The binder covers one face of a small, strand-rich protein, where strands carrying charged side chains run into loops lined with small residues. The face offers arginines and glutamates close together, a proline that a flat side chain can lie against, and a stretch of serine, threonine, glycine and alanine with little bulk. The target is a cupin 2 conserved barrel domain-containing protein from Microvirga, and the binder is a helical minibinder of 67 residues. Every structure and every outcome described here was computed; none was measured in a laboratory.

Target sequence: MESLNRRQTLLNIAVASVVLPFAPAAAQSSGSSEGREVAPGVRRVEYSKRETMIPNYKVVSMRDNIYQPGASTSGASMGNDMVCHMLEGELTVDTGAGDTLYKKGDVWSCAKGMPERSKNTGTTVAIMRVIDLLPG

Starting binder sequence: MIEPEEIRTLADAIEAFKQLNPSEADLARGRRYAEGIAEEYADDPEIAANEYRFTYNSMRDYVRAKQ

Backbone model:
């Protein structure tokens, strides 16, 4: 009984390394229809908001922006400092100095008051994780 | 006429969307986005204001690209 279940579980784990209920359920949700659409083809998932021990940034929050291929957003002035990280896909971003292509794993920052135009110029879903740095 | 930097409330966002002369469907979409912001950030009016401007700018570019 248990060996068959483990073998079937291992086969399901190999196939369902995208299905099994450790951390993957949250990761699968990031690519689904979860969150709230905030612009055409762009969804936002709000995670948590935490106090920090950093004197200038008393609150941190995290959210994911999920861009369908070809979808874009345009921010004229950032409301707060933030750190951005590509979880999946690629995103072409202009913070006022021209386009930069960010790919999975890349990290960058935006300062309060800077513009940001972002477009998924790739062919797959892009996920940009944003960590907002809030003075309080 | 309301300028993008003047957008601070749900009412401001809806007025700004209307000024784009959008289709009925695009106006309804923009209103839905703004209403979601008002709900999500009910306790954070400065964050809400930033989000209204973000969504407005993105919808403006979307509407203009279709014209």
């Amino acid at each position: 009984m248990e060996s068959l279940n483990r073998r079937q579980t291992l086969l399901n784990i190999a196939v369902a390394s995208v299905v099994l209920p450790f951390a993957p359920a949250a990761a699968q949700s990031s690519g689904s229809s979860e969150g709230r659409e905030v612009a055409p083809g762009v969804r936002r998932v709000e995670y948590s908001k935490r106090e920090t021990m950093i004197p200038n940034y008393k609150v941190v929050s995290m959210r994911d922006n999920i861009y369908q291929p070809g979808a874009s957003t345009s921010g004229a002035s950032m409301g707060n400092d933030m750190v951005c990280h590509m979880l999946e896909g690629e995103l072409t971003v202009d913070t006022g100095a021209g386009d930069t292509l960010y790919k999975k794993g890349d990290v960058w920052s935006c300062a309060k008051g800077m513009p940001e135009r972002s477009k998924n110029t790739g062919t797959t879903v892009a996920i940009m994780r944003v960590i907002d740095l809030l003075p309080g | 006429m309301i300028e993008p930097e003047e957008i601070r409330t749900l009412a401001d966002a809806i007025e700004a969307f209307k000024q784009l002369n959008p289709s009925e469907a695009d106006l309804a979409r923009g209103r839905r986005y703004a209403e979601g912001i008002a709900e999500e950030y009910a306790d954070d009016p400065e964050i809400a204001a930033n989000e209204y401007r973000f969504t407005y700018n993105s919808m403006r570019d979307y509407v203009r690209a279709k014209q």

In the starting model, the binder's second and third helices did most of the work. Tyr33 on helix 2 lay over the target's Glu37 to Pro40 and hydrogen-bonded to Glu37, while Tyr41 hydrogen-bonded to Glu46. On helix 3, Glu51 formed salt bridges with the target's Arg44 and Arg63, and Asp61 did so with Arg117. Phe54, Asn57 and Ser58 lined up against Thr73 and Ser74. This was the first working design, and each mutant was compared with the working design of its moment.

The first mutant carried R29Y and Y62V. Arg29 on helix 2 and Tyr62 on helix 3 both rested against the target's Pro40. The pair was predicted to impair binding severely, and the working design stayed as it was. The model gave no trustworthy placement for either new side chain. Valine offers less surface than tyrosine to cover a proline, which may have contributed, but the two swaps cannot be separated.

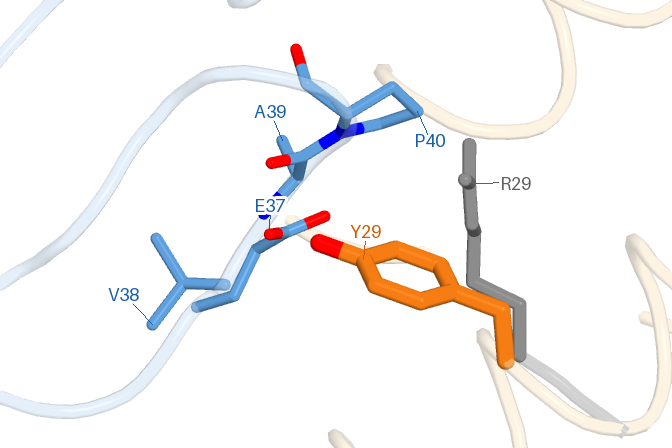
R29Y beside the target's Glu37, Val38, Ala39 and Pro40, with the old side chain gray, the new one orange and the target blue, the mutant laid onto the earlier pose. The close-ups each come from a single predicted structure, whose polar contacts are dashed; a bond that most other predictions lack is treated as absent in the text.

Next came three tyrosines on helix 3: N50Y, E51Y and F54Y. Asn50 had only grazed the target's Gly79, Glu51 held Arg44 and Arg63, and Phe54 sat against Thr73. Binding was again predicted to be much weaker, so the swaps were dropped. No reliable pose emerged. A likely factor is the loss of Glu51's negative charge between two arginines, though the other tyrosines may have mattered as much.

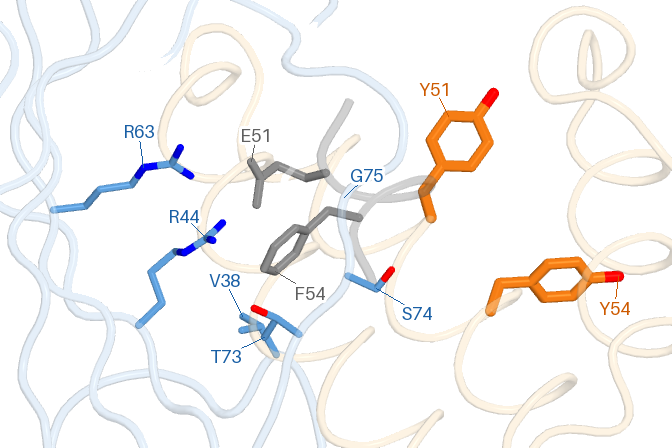
E51Y and F54Y near the target's Val38, Arg44, Arg63, Thr73, Ser74 and Gly75, with the mutant laid onto the earlier pose.

S58Y was tried alone. Ser58, on helix 3, touched the target's Thr73, and its side chain hydrogen-bonded to the backbone of Ser74. This single swap was predicted to impair binding by a large margin, and it was not kept. The new side chain had no dependable placement. Tyrosine is far larger than serine, so crowding at a close contact is the probable reason.

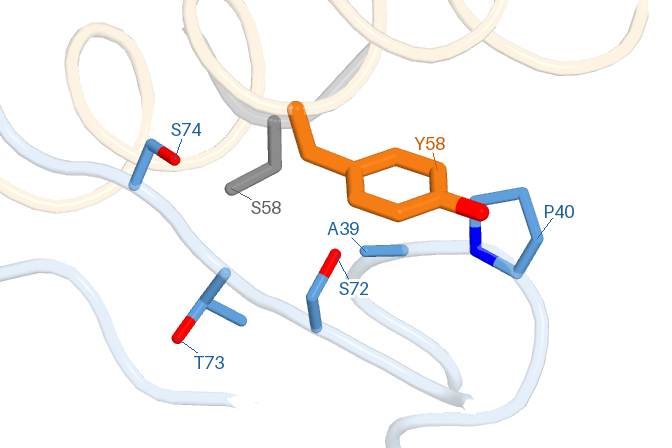
S58Y near the target's Ala39, Pro40, Ser72, Thr73 and Ser74.

Another single swap, T55V, changed the helix 3 residue whose side chain hydrogen-bonded to the backbone of the target's Val38. The prediction was a severe loss of binding, and threonine stayed. The model was not confident where the mutant sat. Valine is close to threonine in size but has no hydroxyl, which points to the lost hydrogen bond as the likely cause.

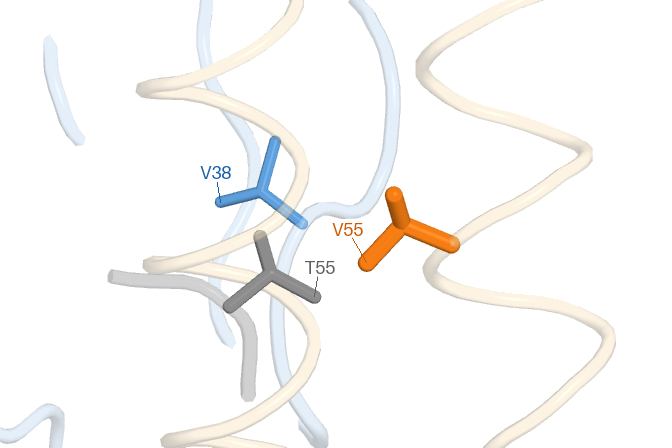
T55V near the target's Val38, with the mutant laid onto the earlier pose.

R29N and I47D were then combined. Arg29 lay on the target's Pro40, and Ile47, near the start of helix 3, made only light contact with Lys49 and Leu134. Predicted binding hardly moved, and the working design was left unchanged. Asn29 held nothing steadily, whereas Asp47 formed a salt bridge with Lys49, and the binder's Arg32 gained one with Glu37. The new charge pairs may have offset the contact given up at position 29.

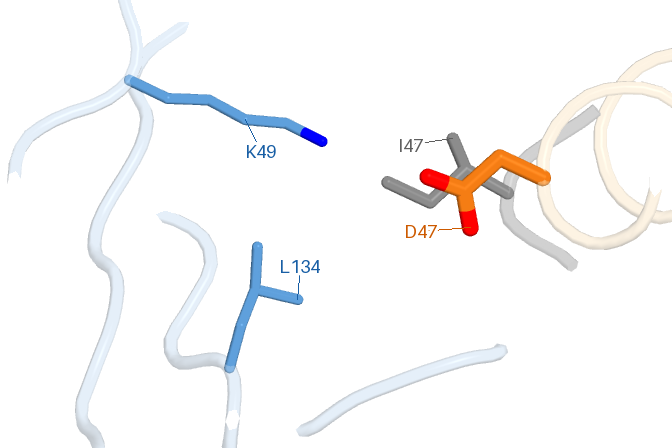
I47D near the target's Lys49 and Leu134.

The following mutant joined E51S, F54M and S58T. Glu51 bridged the target's Arg44 and Arg63, Phe54 covered Thr73, and Ser58 touched Thr73 while bonding to the backbone of Ser74. The mutant was predicted to bind less well, and none of its swaps was carried forward. Ser51 found no steady partner and Met54 only skimmed Ser74, Gly75 and Ala76, while Thr58 kept both of serine's contacts. The missing charge at position 51 is a plausible reason, but the test does not isolate it.

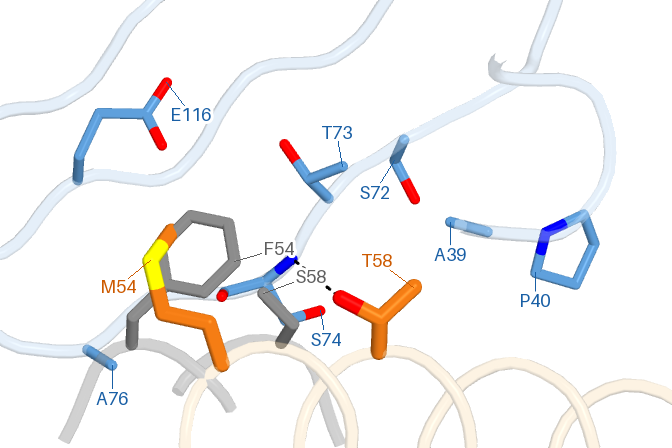
S58T and F54M near the target's Ala39, Pro40, Ser72, Thr73, Ser74, Ala76 and Glu116.

I37Q and F54N followed. Ile37 on helix 2 had brushed the target's Arg36, and Phe54 still covered Thr73. Together they were predicted to improve binding, and both entered the working design. Gln37 hydrogen-bonded to Arg36, and Asn54 lay lightly along Ser74 to Ser77, although Thr55 lost its bond to the backbone of Val38. A polar side chain suits a charged arginine better than isoleucine does, which may explain part of the gain; the share due to Asn54 is unknown.

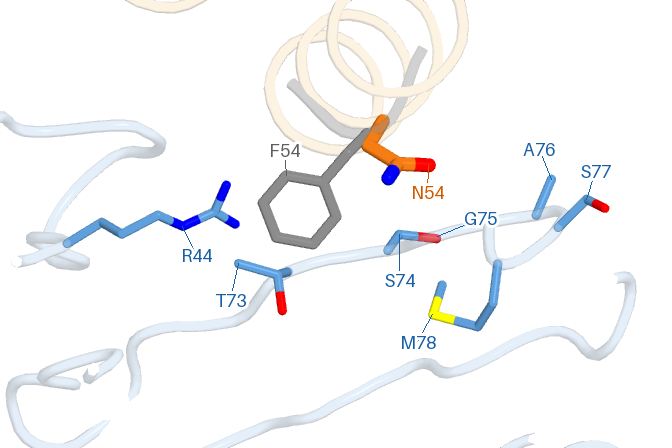
F54N near the target's Arg44, Thr73, Ser74, Gly75, Ala76, Ser77 and Met78.

N57F was made on its own. Asn57, on helix 3, rested on the target's Ser74. The swap was predicted to improve binding, and Phe57 joined the working design. The larger ring reached across Ser74, Gly75 and Ala76. These target residues are small and leave room for a broad side chain, so the added nonpolar contact is the likely source of the gain.

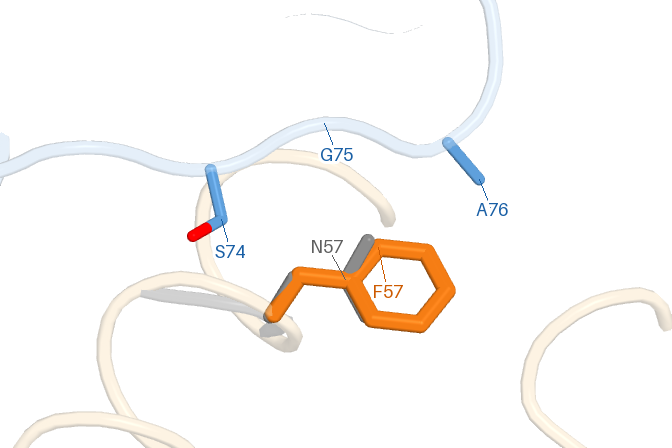
N57F near the target's Ser74, Gly75 and Ala76.

Y33F, Q37Y and E51P were tried together. Tyr33 covered Glu37 to Pro40 of the target and bonded to Glu37, Gln37 bonded to Arg36, and Glu51 paired with Arg44. The mutant was expected to bind far more weakly, and the working design was retained. The whole pose shifted. Phe33 kept Val38, Ala39 and Pro40 but not Glu37, Tyr37 moved onto Ser74, and Pro51 held nothing steadily. Elsewhere, the binder's Glu40 paired with Arg36, Ile47 met Ala76, and the backbone of Asn54 bonded to Ser74. Proline fits poorly inside a helix, which may have driven the shift, though the other swaps could also have played a part.

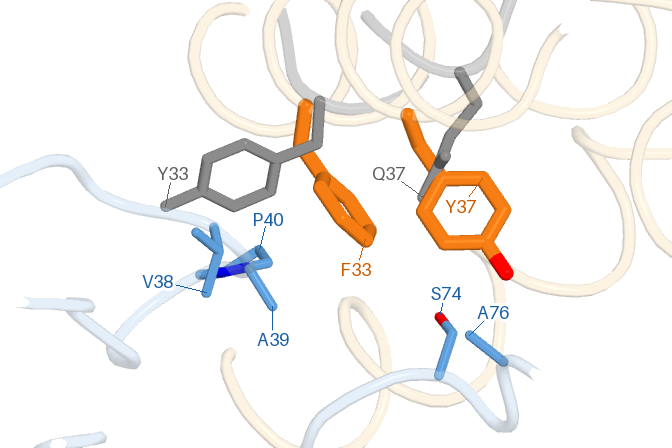
Y33F and Q37Y near the target's Val38, Ala39, Pro40, Ser74 and Ala76, with the old binder laid onto the new pose.

I47L was a small change at a position where isoleucine had no steady contact. It was predicted to leave binding about where it was, and it was not adopted. Leu47 did reach the target's Gly79, and Asn54 settled against Gly75 while its side chain bonded to the backbones of Ala76 and Ser77. In return, the salt bridge from Asp61 to Arg117 disappeared, a loss that may have cancelled the gains.

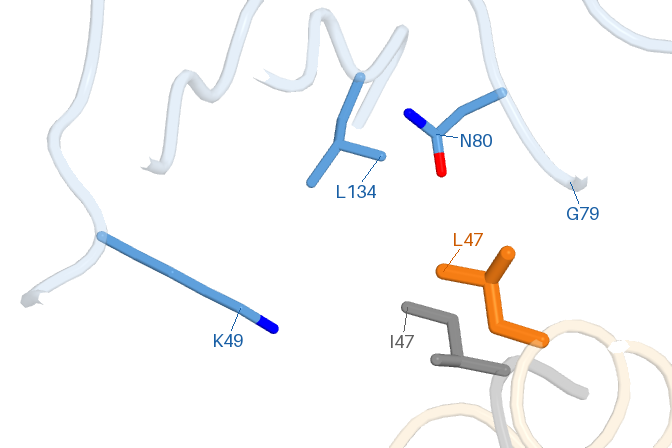
I47L near the target's Lys49, Gly79, Asn80 and Leu134.

Y33I, Q37R and N54V came next. Tyr33 still spanned the target's Glu37 to Pro40 with its bond to Glu37, Gln37 bonded to Arg36, and Asn54 lightly touched Ser74, Gly75 and Ala76. The prediction was a steep drop in binding, and all three were rejected. Ile33 lost the hydrogen bond and the contact with Pro40, Arg37 lay on Val38 near the like-charged Arg44, and Val54 sat on Ala76. The binder's Glu39 gained a salt bridge with Arg36. Repulsion between the two arginines is one likely contributor among three swaps.

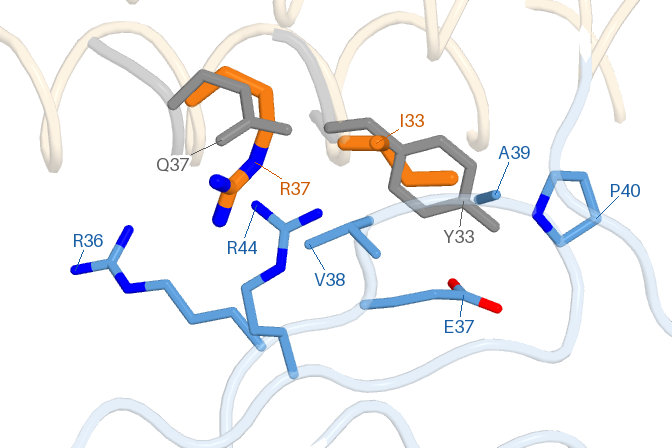
Y33I and Q37R near the target's Arg36, Glu37, Val38, Ala39, Pro40 and Arg44.

R29V, G36Y and M59V were combined. In the working design, Arg29 paired with the target's Glu37 and lay on Pro40, Gly36 grazed Arg36, and Met59 also rested on Pro40. Binding was predicted to suffer heavily, so the old residues remained. None of the new side chains could be placed with confidence. Valine at position 29 removes a positive charge that had faced a glutamate, a probable but unproven part of the loss.

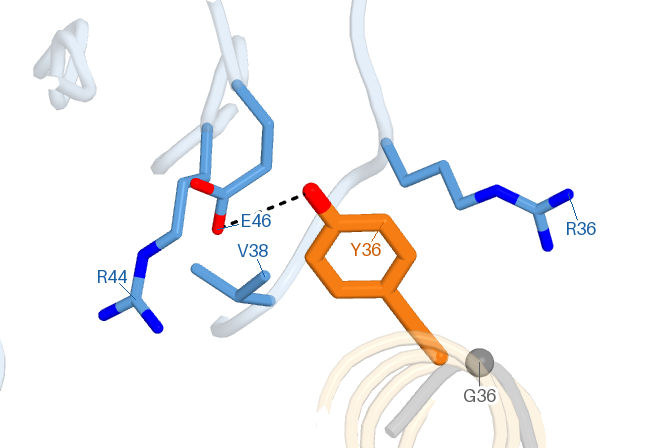
G36Y near the target's Arg36, Val38, Arg44 and Glu46.

N50G and E51D altered neighbors on helix 3. Asn50 made slight contact with the target's Ser77, Met78 and Gly79, and Glu51 paired with Arg44. This mutant too was predicted to be much the weaker binder, and it went no further. Asp51 kept the salt bridge, but Gly50 touched nothing steadily. The binder's Asp44 gained a pairing with Lys49, while Gln37 lost Arg36 and Asp61 lost Arg117. Glycine makes a helix more flexible, which might have loosened the surrounding contacts.

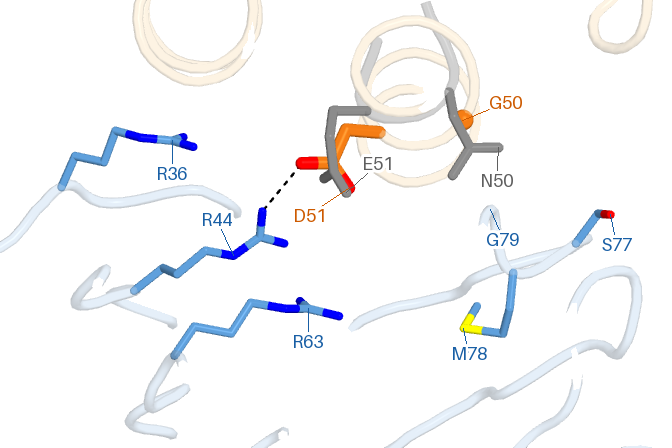
E51D and N50G near the target's Arg36, Arg44, Arg63, Ser77, Met78 and Gly79.

Y33W tested one aromatic residue in place of another. Tyr33 covered the target's Glu37, Val38, Ala39 and Pro40 and bonded to Glu37. The swap was predicted to impair binding, and tyrosine was kept. Trp33 preserved every one of those contacts, and Asn54 gained a bond to the backbone of Ala76. The losses lay elsewhere: Ser58 to the backbone of Ser74, Met59 to Pro40, and Asp61 to Arg117. Tryptophan's greater bulk may have nudged the binder out of its best fit.

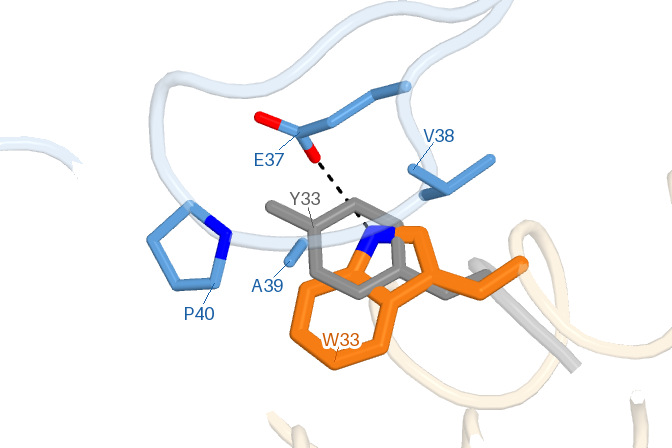
Y33W near the target's Glu37, Val38, Ala39 and Pro40.

Y33V, D44Q and N54L were grouped. Tyr33 had its usual contacts, Asp44 in the loop grazed the target's Lys49, and Asn54 skimmed Ser74, Gly75 and Ala76. Predicted binding fell sharply, and the working design was not altered. No trustworthy pose was found. Valine has neither tyrosine's ring nor its hydroxyl, a likely contributor that this grouping cannot single out.

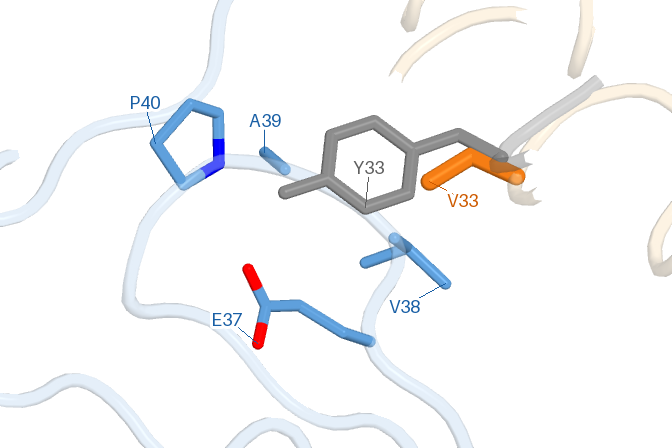
Y33V near the target's Glu37, Val38, Ala39 and Pro40, with the mutant laid onto the earlier pose.

E40A, I47L and S58T formed the next mutant. Glu40 on helix 2 touched the target's Arg36 and Glu46, the latter a like charge; Ile47 had no steady contact; and the side chain of Ser58 bonded to the backbone of Ser74. The combination was predicted to improve binding, and all three swaps were carried forward. Ala40 made only faint contact, Leu47 met Gly79, and Thr58 kept serine's bond while also touching Thr73. Asn54 settled on Gly75 and bonded to the backbones of Ala76 and Ser77, whereas Tyr41 lost Glu46 and Phe57 lost Ser74. Relief of the repulsion between Glu40 and Glu46 is a reasonable explanation. Leu47 alone had been neutral, so the gain probably needed one or both of its partners.

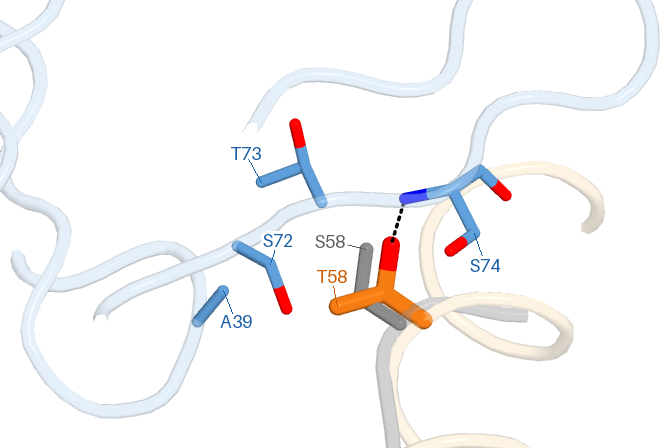
S58T near the target's Ala39, Ser72, Thr73 and Ser74.

Q37A, Y41I and L47A were then introduced together. Gln37 bonded to the target's Arg36, Tyr41 lightly touched Arg36, Arg44, Glu46 and Arg63, and Leu47 rested on Gly79. The mutant was predicted to impair binding greatly, and it was discarded. Ala37 only grazed Arg36, and neither Ile41 nor Ala47 kept a steady contact. Phe57 regained Ser74, but Asn54 lost the backbone of Ser77. Smaller side chains at positions 37 and 47 gave up contact, a likely part of the decline.

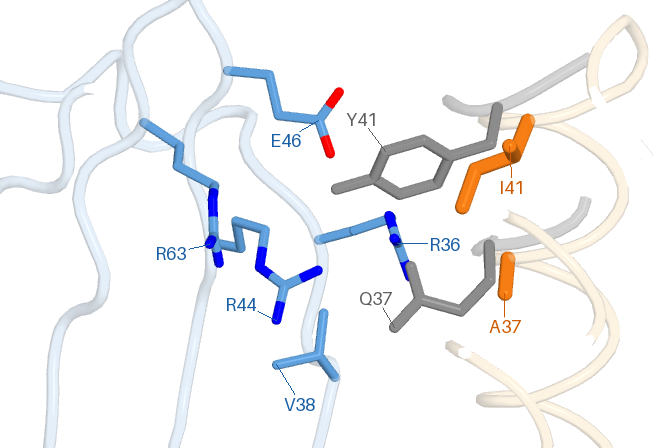
Q37A and Y41I near the target's Arg36, Val38, Arg44, Glu46 and Arg63.

The overall best was therefore the working design carrying I37Q, E40A, I47L, F54N, N57F and S58T. It was predicted to bind far better than the starting design, with a confident modelled interface.

Final binder sequence: MIEPEEIRTLADAIEAFKQLNPSEADLARGRRYAEGQAEAYADDPELAANEYRNTYFTMRDYVRAKQ

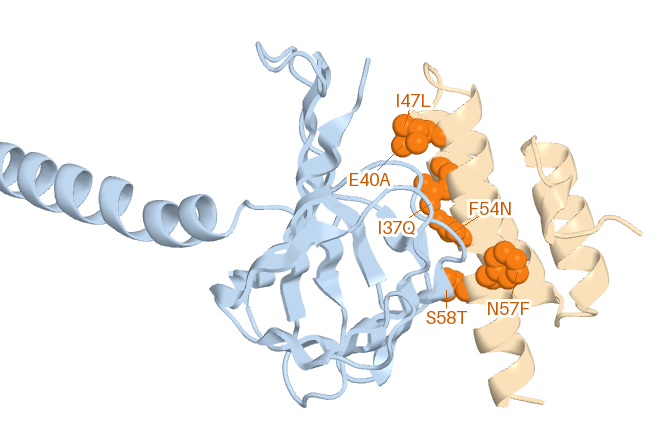
The whole final complex, with the target pale blue, the binder pale orange and the side chains that differ from the start shown as orange spheres.

For this target, the predictions favored a tyrosine at binder position 33, over the target's Glu37 to Pro40. Tryptophan alone was worse there despite keeping the same contacts, and phenylalanine, isoleucine and valine all appeared in mutants that fared much worse. Position 55 favored threonine over valine. Position 58 needed a small hydroxyl side chain: tyrosine alone was strongly unfavorable, while threonine appeared in one weaker and one stronger combination.

Against the small residues Ser74 to Ala76, phenylalanine at position 57 had the clearest support, since it helped on its own. Asparagine at 54 was part of a favorable pair and later bonded to the loop's backbone; tyrosine, methionine, valine and leucine there appeared only in losing groups. Glutamine at 37 suited Arg36, whereas tyrosine, arginine and alanine came with large losses, always alongside other swaps.

Charge deserved the same care. Glutamate at 51 was best left in place facing Arg44, although even aspartate, which kept that pairing, was tested only beside a glycine. Alanine at 40 removed a negative charge near Glu46 in a successful trio. Leucine at 47 was neutral alone and useful in company. What the predictions advised against was bulk at position 58, a lost hydroxyl at position 55, and, more tentatively, proline or glycine within helix 3 and like charges brought face to face.